# A nanobody against the helical face of ckrop_1174

The UPF0102 protein ckrop_1174 from *Corynebacterium* posed a problem of mixed chemistry. Its helices displayed aromatic and aliphatic side chains among charged ones, so a binder had to cover greasy surface while leaving nearby charges either paired or in water.

Target sequence: MGTDGSTQTQLCLDDDYASAFVGSCSTRLLGRWGEDRAAEWLVRQGFVIVDRNWRFRGGELDIVATLNTDARNSPAVCAVVEVKTRRTQFFGGGVEAITRKKQQTLRRGMSQWLAAHPDVHPQFIRIDLIDIAVHPPSEAMPWRCSLEHFEEVA

Starting nanobody (VHH) sequence: QVQLVESGGGLVQPGGSLRLSCAASGFTFSDSLMTWVRQAPGKGPEWIAVIFASGETDRTDSTKGRFTISRDNAKNTLYLQMTSLKPEDTALYYCAKLGGFFDPKTYRGPGTQVTVSS

Modelled complex:
């Protein structure tokens, strides 16, 4: 889980409604909000979102996305993207790695997803992590959201 | 330009009901996360309810069981059905389109006043 495959960015949130929504919504809702932000980021990076919240026995795939798809559904990359969204004051400052158990669950889900989508023939399959941290305002800074995309974490 | 216009507010007695509407234009409404937020005099804004593009909804605990958010994508309209209204619900109600990753600005309308008084 090195930083060699990571990209980081920061977004400013609108103060009028950011405090009302992001500061007080449930952890579940924050996670859903974060998944939308991650999907927007992936599309900007050239990915196509092919599935979201895909359920299988034993788990759920947050986002399945492909890159460089040709006309025959033969993408260069198919990524299963795990999204973690957190408020900094509740979870500390650092990004937590995906546990080995979670990695195994995601690999099982990826295999099941591919079996359910036999027309998709990726050249390279990987698991990515997107970590989204929400930072409350300070004297000098408004509400902020930082996003870090770690490629090929498993 | 993104435009949001709320309507349906008014004076209602405790226990009453109102349905708020929000007419949206200037963006792809069906793809957007939409919210209702209220602001009482002298207080900060309070998030009430959210509806995702998927149709999944949630609401804050203070309005649980009394307020229902919905959308009609064919009419580009967001709704808030309010029942069992209490004096504490008195506020200016706004619909809002929260900002995304590449357009961080939140857009809201001028709001519609709801006053719950006997």
């Amino acid at each position: 889980m090195g930083t060699d495959g990571s990209t980081q960015t920061q977004l400013c949130l609108d103060d009028d409604y950011a405090s009302a929504f992001v500061g007080s919504c449930s952890t579940r809702l924050l996670g859903r909000w974060g998944e939308d932000r991650a999907a927007e980021w992936l599309v900007r990076q050239g990915f196509v979102i092919v599935d979201r919240n895909w359920r299988f026995r034993g788990g759920e795939l947050d986002i399945v996305a492909t890159l460089n798809t040709d006309a025959r559904n033969s993408p260069a990359v198919c990524a299963v993207v795990e999204v973690k969204t957190r408020r900094t004051q509740f979870f500390g400052g650092g990004v937590e790695a995906i546990t080995r158990k979670k990695q195994q669950t995601l690999r099982r889900g990826m295999s099941q997803w591919l079996a359910a989508h036999p027309d998709v023939h990726p050249q390279f399959i990987r698991i990515d992590l997107i970590d989204i941290a929400v930072h409350p305002p300070s004297e000098a800074m408004p509400w902020r959201c930082s996003l870090e995309h770690f490629e090929e974490v498993a | 330009q993104v435009q949001l216009v709320e309507s349906g507010g008014g004076l209602v007695q405790p226990g009453g009901s109102l349905r708020l509407s929000c007419a949206a234009s200037g963006f792809t409404f069906s793809d957007s996360l939409m919210t209702w937020v209220r602001q009482a005099p002298g207080k900060g804004p309070e998030w009430i309810a959210v509806i995702f593009a998927s149709g999944e909804t949630d609401r804050t605990d203070s309005t649980k069981g009394r307020f229902t958010i919905s959308r009609d994508n064919a009419k580009n309209t967001l709704y808030l059905q309010m029942t069992s209204l209490k004096p504490e619900d008195t506020a200016l109600y706004y619909c809002a389109k929260l900002g995304g990753f590449f357009d961080p600005k939140t857009y809201r309308g001028p709001g519609t006043q709801v006053t719950v008084s006997s």

Nothing was measured: all structures and effects on binding were computed predictions. Each variant was made from, and compared with, the best design so far, called the reference. Numbering is sequential along each chain and follows no antibody scheme.

## The CDR2 and CDR3 contacts

Due to serine in place of the binder's Asp58 and arginine in place of its Phe101, the predicted interaction was severely undermined. In CDR2, Asp58 had formed a salt bridge with target Arg28. In CDR3, Phe101 had rested against target Thr9, Leu11 and Leu147. The variant had no reliable pose, and either the lost ion pair or a charge among leucines could have been responsible.

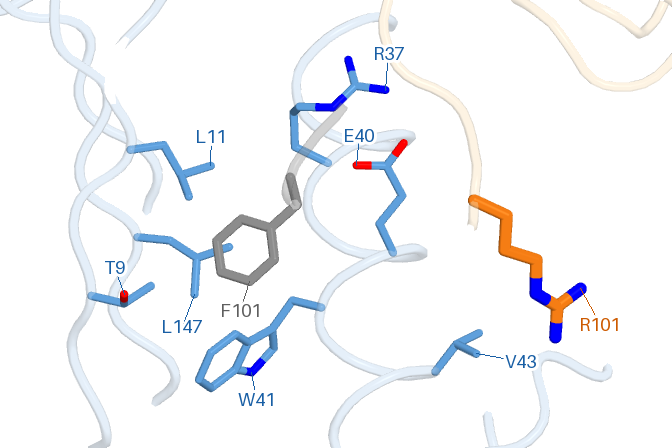
Arginine in place of Phe101, laid onto the reference pose, with the old side chain gray, the new one orange and target residues including Thr9, Leu11 and Leu147 blue. Only one of the repeated predictions is pictured each time, with dashes for its possible hydrogen bonds; only those that persist from model to model count as bonds in the text.

The predicted outcome of tyrosine in place of Phe52, in CDR2, was a destabilized complex. Phenylalanine had touched target Leu29, Arg32 and Asp36, whereas tyrosine lost Asp36. The added hydroxyl probably fitted poorly against this helix.

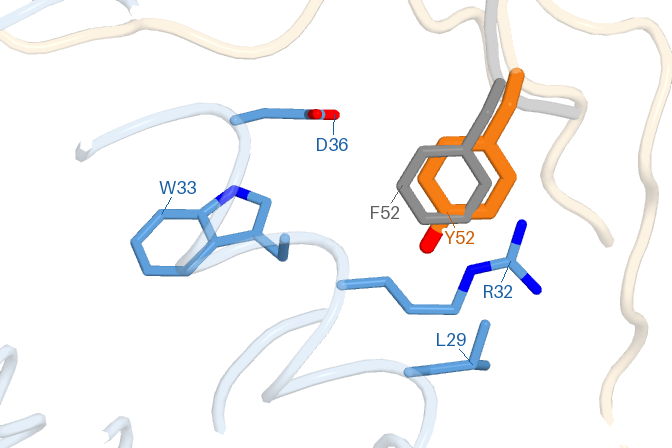
Tyrosine in place of Phe52, beside target Leu29, Arg32, Trp33 and Asp36.

Assuming the binder acquired glutamine in place of Thr57 and arginine in place of Phe101, the complex was expected to be far less stable. Thr57 in CDR2 had only grazed target Arg28, and no dependable pose emerged. Suspicion fell on the recurring arginine, although it was never tried alone.

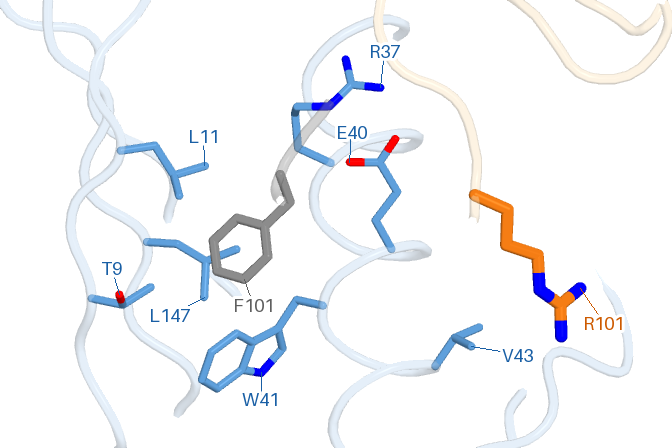
Arginine in place of Phe101, laid onto the reference pose near target Leu11, Glu40 and Trp41.

## The aromatic patch

Due to serine in place of Ala53 and proline in place of Leu98, the modelled interaction was undermined. Position 53 in CDR2 made no lasting contact in either form. In CDR3, Leu98 had lain against target Phe21, while proline met Tyr17 instead and may also have constrained the loop.

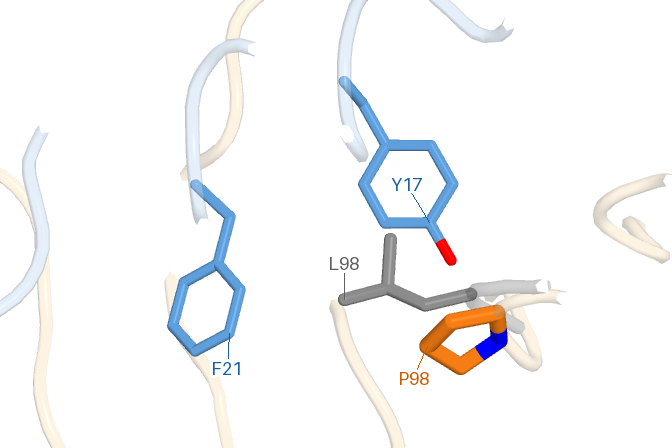
Proline in place of Leu98, with target Tyr17 and Phe21.

The computed outcome of histidine in place of Leu33 and isoleucine in place of Leu98 was a greatly destabilized complex. Leu33 in CDR1 had brushed target Trp33 and Asp36, and Leu98 had covered target Phe21. The variant could not be placed with confidence, so contacts did not explain the loss.

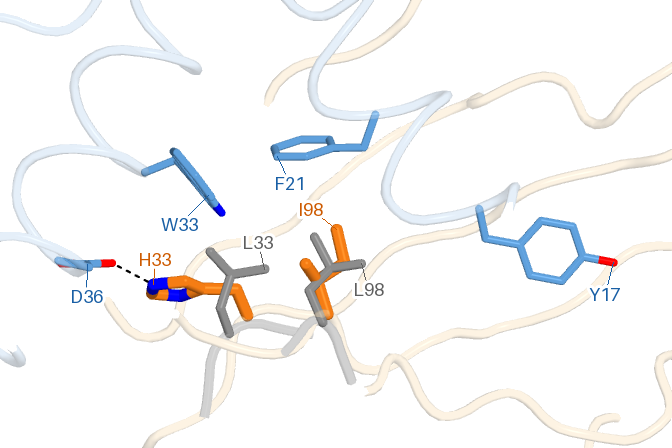
Histidine in place of Leu33 and isoleucine in place of Leu98, with target Tyr17, Phe21, Trp33 and Asp36.

## Around the target's Arg28 and Arg32

Assuming the binder acquired tryptophan in place of Glu56 and isoleucine in place of Asp58, a far less stable complex was predicted. Glu56 had paired with target Arg28 and Arg32, and Asp58 with Arg28. No convincing pose remained, plausibly because the arginines lost both acidic partners at once.

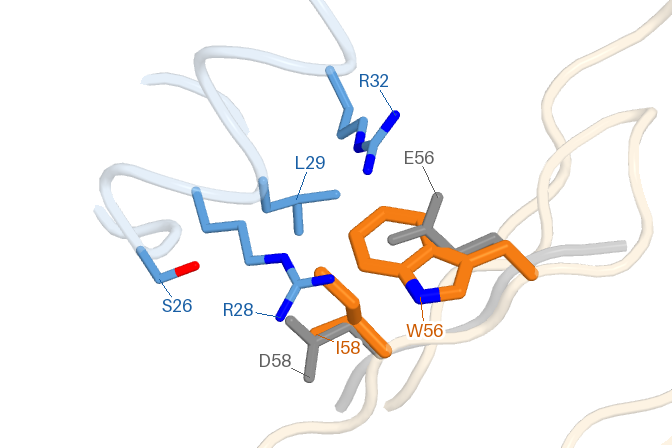
Tryptophan in place of Glu56 and isoleucine in place of Asp58, with target Arg28, Leu29 and Arg32.

Due to leucine in place of Asp58 and valine in place of Thr106, the computed interaction was weakened. Leucine kept the contact with target Leu29 but gave up the salt bridge. Valine, in CDR3, retained target Tyr17 and added Ala18, apparently too little to compensate.

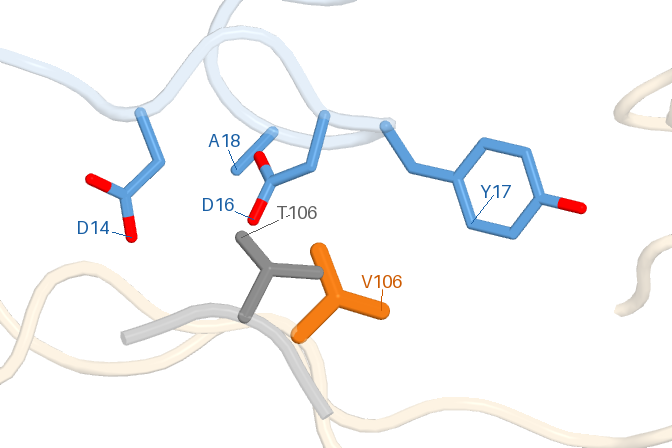
Valine in place of Thr106, near target Tyr17 and Ala18.

The modelled outcome of phenylalanine in place of Glu56 and proline in place of Leu98 was a destabilized complex. The phenyl ring lay against target Arg28 and Arg32 without replacing their salt bridges, and proline again traded target Phe21 for Tyr17. Elsewhere, binder Val37 left Tyr17, binder Arg108 lost its hydrogen bond to that residue, and binder Phe102 left target Trp41, suggesting a wider shift.

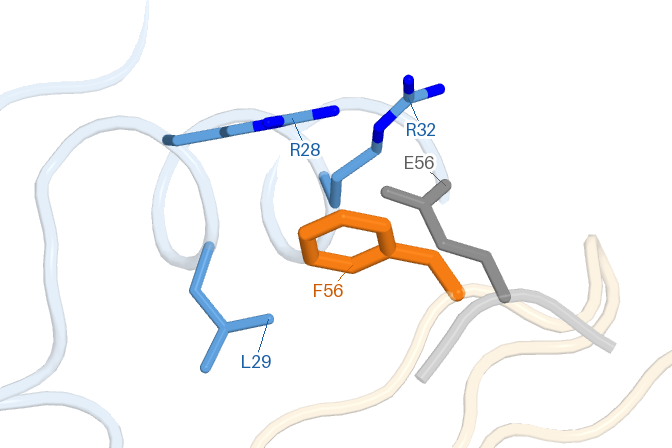
Phenylalanine in place of Glu56, with target Arg28, Leu29 and Arg32.

Assuming the binder acquired tryptophan in place of Ser54 and glutamine in place of Asp58, the complex was expected to be much less stable. Ser54 in CDR2 had made no persistent contact, and the new pose was uncertain. Glutamine lacked the charge that had complemented target Arg28, though the bulky tryptophan may also have interfered.

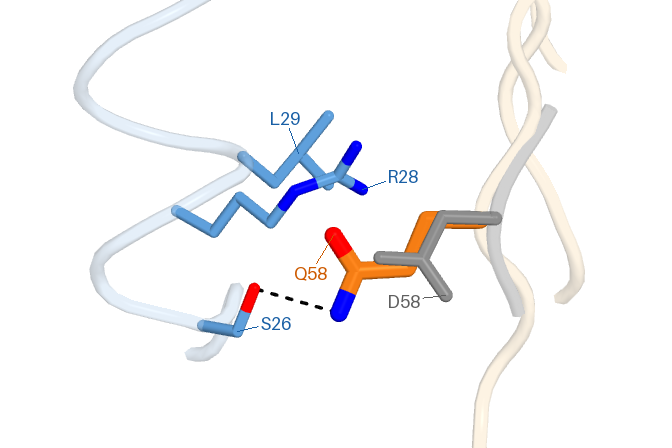
Glutamine in place of Asp58, with target Ser26, Arg28 and Leu29.

The predicted outcome of tyrosines in place of both Leu33 and Phe52 was a strongly destabilized complex. Both original residues had approached target Asp36, so larger side chains may have crowded that region. No trustworthy pose was available to confirm this.

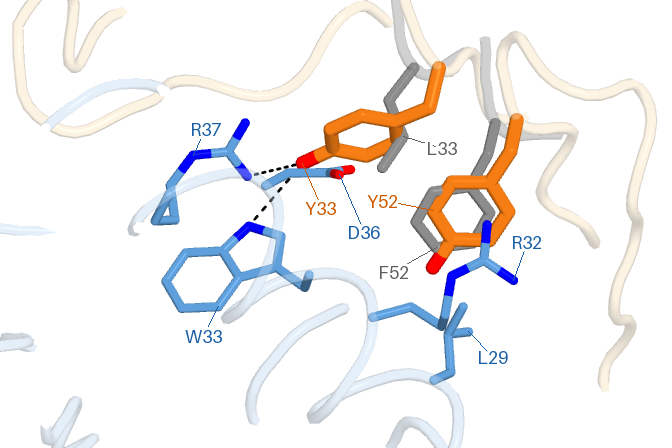
Tyrosines in place of Leu33 and Phe52, near target Arg32, Trp33 and Asp36.

Assuming the binder acquired only leucine in place of Asp58, a less stable complex was predicted. Although its pose was unresolved, this variant isolated the mutation and supported the inference that the charge facing target Arg28 mattered. The starting design was still the reference.

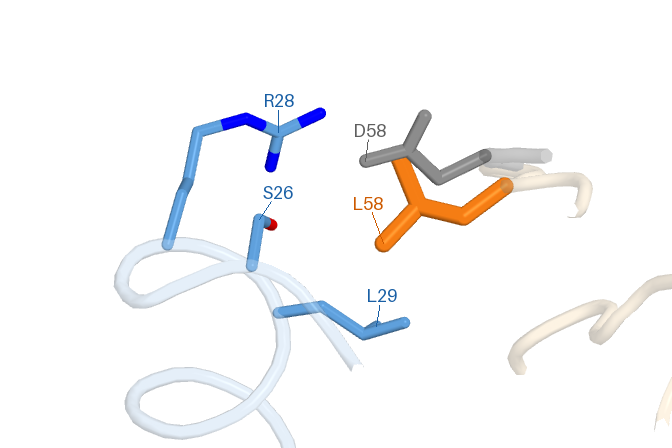
Leucine in place of Asp58, with target Ser26, Arg28 and Leu29.

## Along CDR3

Due to leucine in place of Phe101, the predicted interaction was reinforced. Leucine kept the contacts with target Thr9 and Leu11 and the backbone hydrogen bond to Glu40. It lost target Leu147 but nestled against Glu40 and Trp41, suggesting that a smaller hydrophobic group fitted better between strand and helix. This variant became the reference.

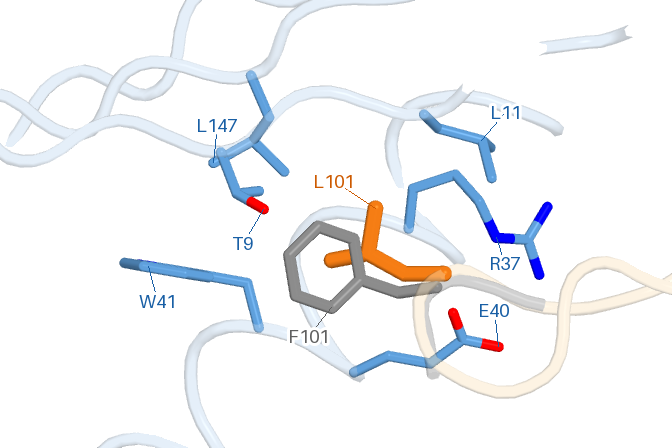
Leucine in place of Phe101, among target Thr9, Leu11, Glu40, Trp41 and Leu147.

The computed outcome of isoleucine in place of Asp58 and asparagine in place of Thr106 was a greatly destabilized complex. Isoleucine touched target Arg28 and Leu29 but offered no ion pair. Thr106 had hydrogen-bonded to target Asp15 in the new reference, whereas asparagine merely lay against Tyr17. Framework Trp47 also lost its contact with target Ala20 and its hydrogen bond to Ser24. These losses probably compounded, and neither mutation was kept.

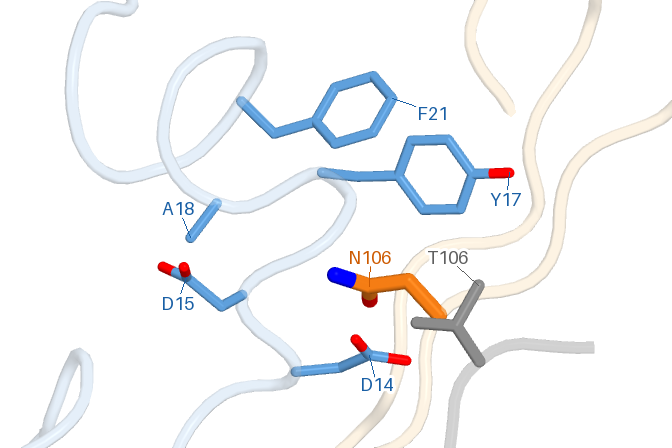
Asparagine in place of Thr106, near target Asp15 and Tyr17.

Assuming the binder acquired histidine in place of Leu98 and serine in place of Gly100, the complex was expected to be more stable. Histidine preserved the contact with target Phe21 and reached Ala18. Serine, like glycine, only skimmed target Arg37 and Glu40, but also approached Leu11. The added packing perhaps outweighed the loss of binder Trp47's contact with target Ala20 and binder Thr106's hydrogen bond to target Asp15. Neither mutation could be credited alone, and both joined Leu101 in the reference.

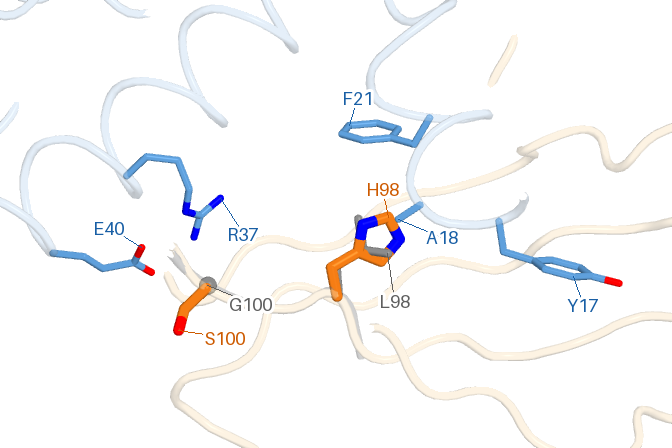
Histidine in place of Leu98 and serine in place of Gly100, with target Ala18, Phe21, Arg37 and Glu40.

## CDR1 and CDR2 against the helices

Due to methionine in place of Leu33 and tyrosine in place of Glu56, the modelled interaction was reinforced. Flexible methionine settled against target Phe21 and Trp33, which leucine had scarcely reached. Tyrosine surrendered the salt bridges but lay against target Leu29 and Arg32 and hydrogen-bonded to Arg28, as the earlier phenylalanine had not.

Binder Thr106 regained its hydrogen bond to target Asp15 and moved its packing from there to Tyr17. Binder Tyr94 and His98 lost touch with target Tyr17 and Phe21, respectively. Both mutations were kept, their separate contributions unknown.

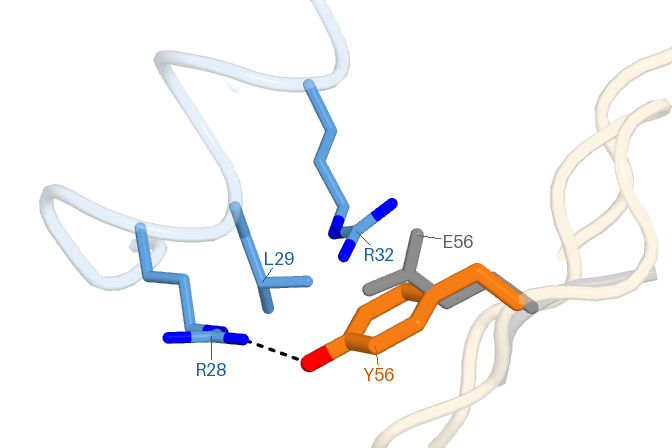
Tyrosine in place of Glu56, with target Arg28, Leu29 and Arg32.

## The whole interface

The best design carried Met33, Tyr56, His98, Ser100 and Leu101. It was predicted to bind far better than the starting nanobody, with a confidently modelled interface.

Final sequence: QVQLVESGGGLVQPGGSLRLSCAASGFTFSDSMMTWVRQAPGKGPEWIAVIFASGYTDRTDSTKGRFTISRDNAKNTLYLQMTSLKPEDTALYYCAKHGSLFDPKTYRGPGTQVTVSS

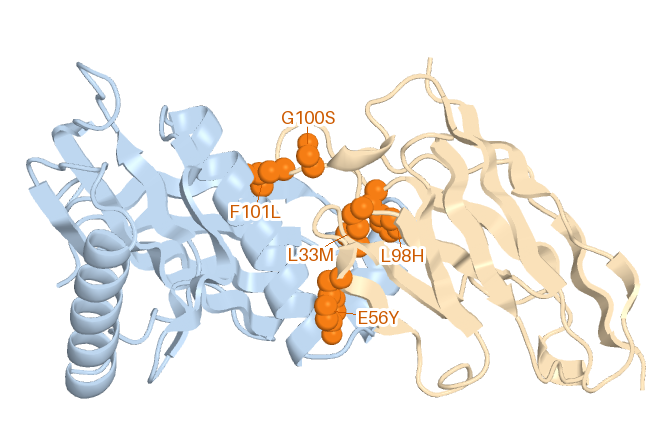
The final complex, with the target pale blue, the binder pale orange and side chains that differ from the start as orange spheres.

The predictions favored a largely hydrophobic center, with binder Met33, Trp47, Val50 and Phe52 covering target Phe21, Leu29 and Trp33. Binder Val37, Pro45, His98, Thr106 and Arg108 surrounded target Tyr17, while binder Leu101 and Phe102 met target Trp41.

Single mutations gave the clearest preferences: leucine over phenylalanine at binder position 101, phenylalanine over tyrosine at 52, and aspartate over leucine at 58. Every variant lacking Asp58 fared worse, although its salt bridge was absent from the final model. Paired mutations gave less direct support for a flexible hydrophobic residue at 33 with tyrosine at 56, and for histidine at 98 with serine at 100.

The predictions favored avoiding arginine at 101, proline at 98 and rings at 33, though each was seen only alongside another mutation. Overall, they rewarded closely fitting nonpolar side chains while keeping polar partners for the target's Arg28 and Glu40.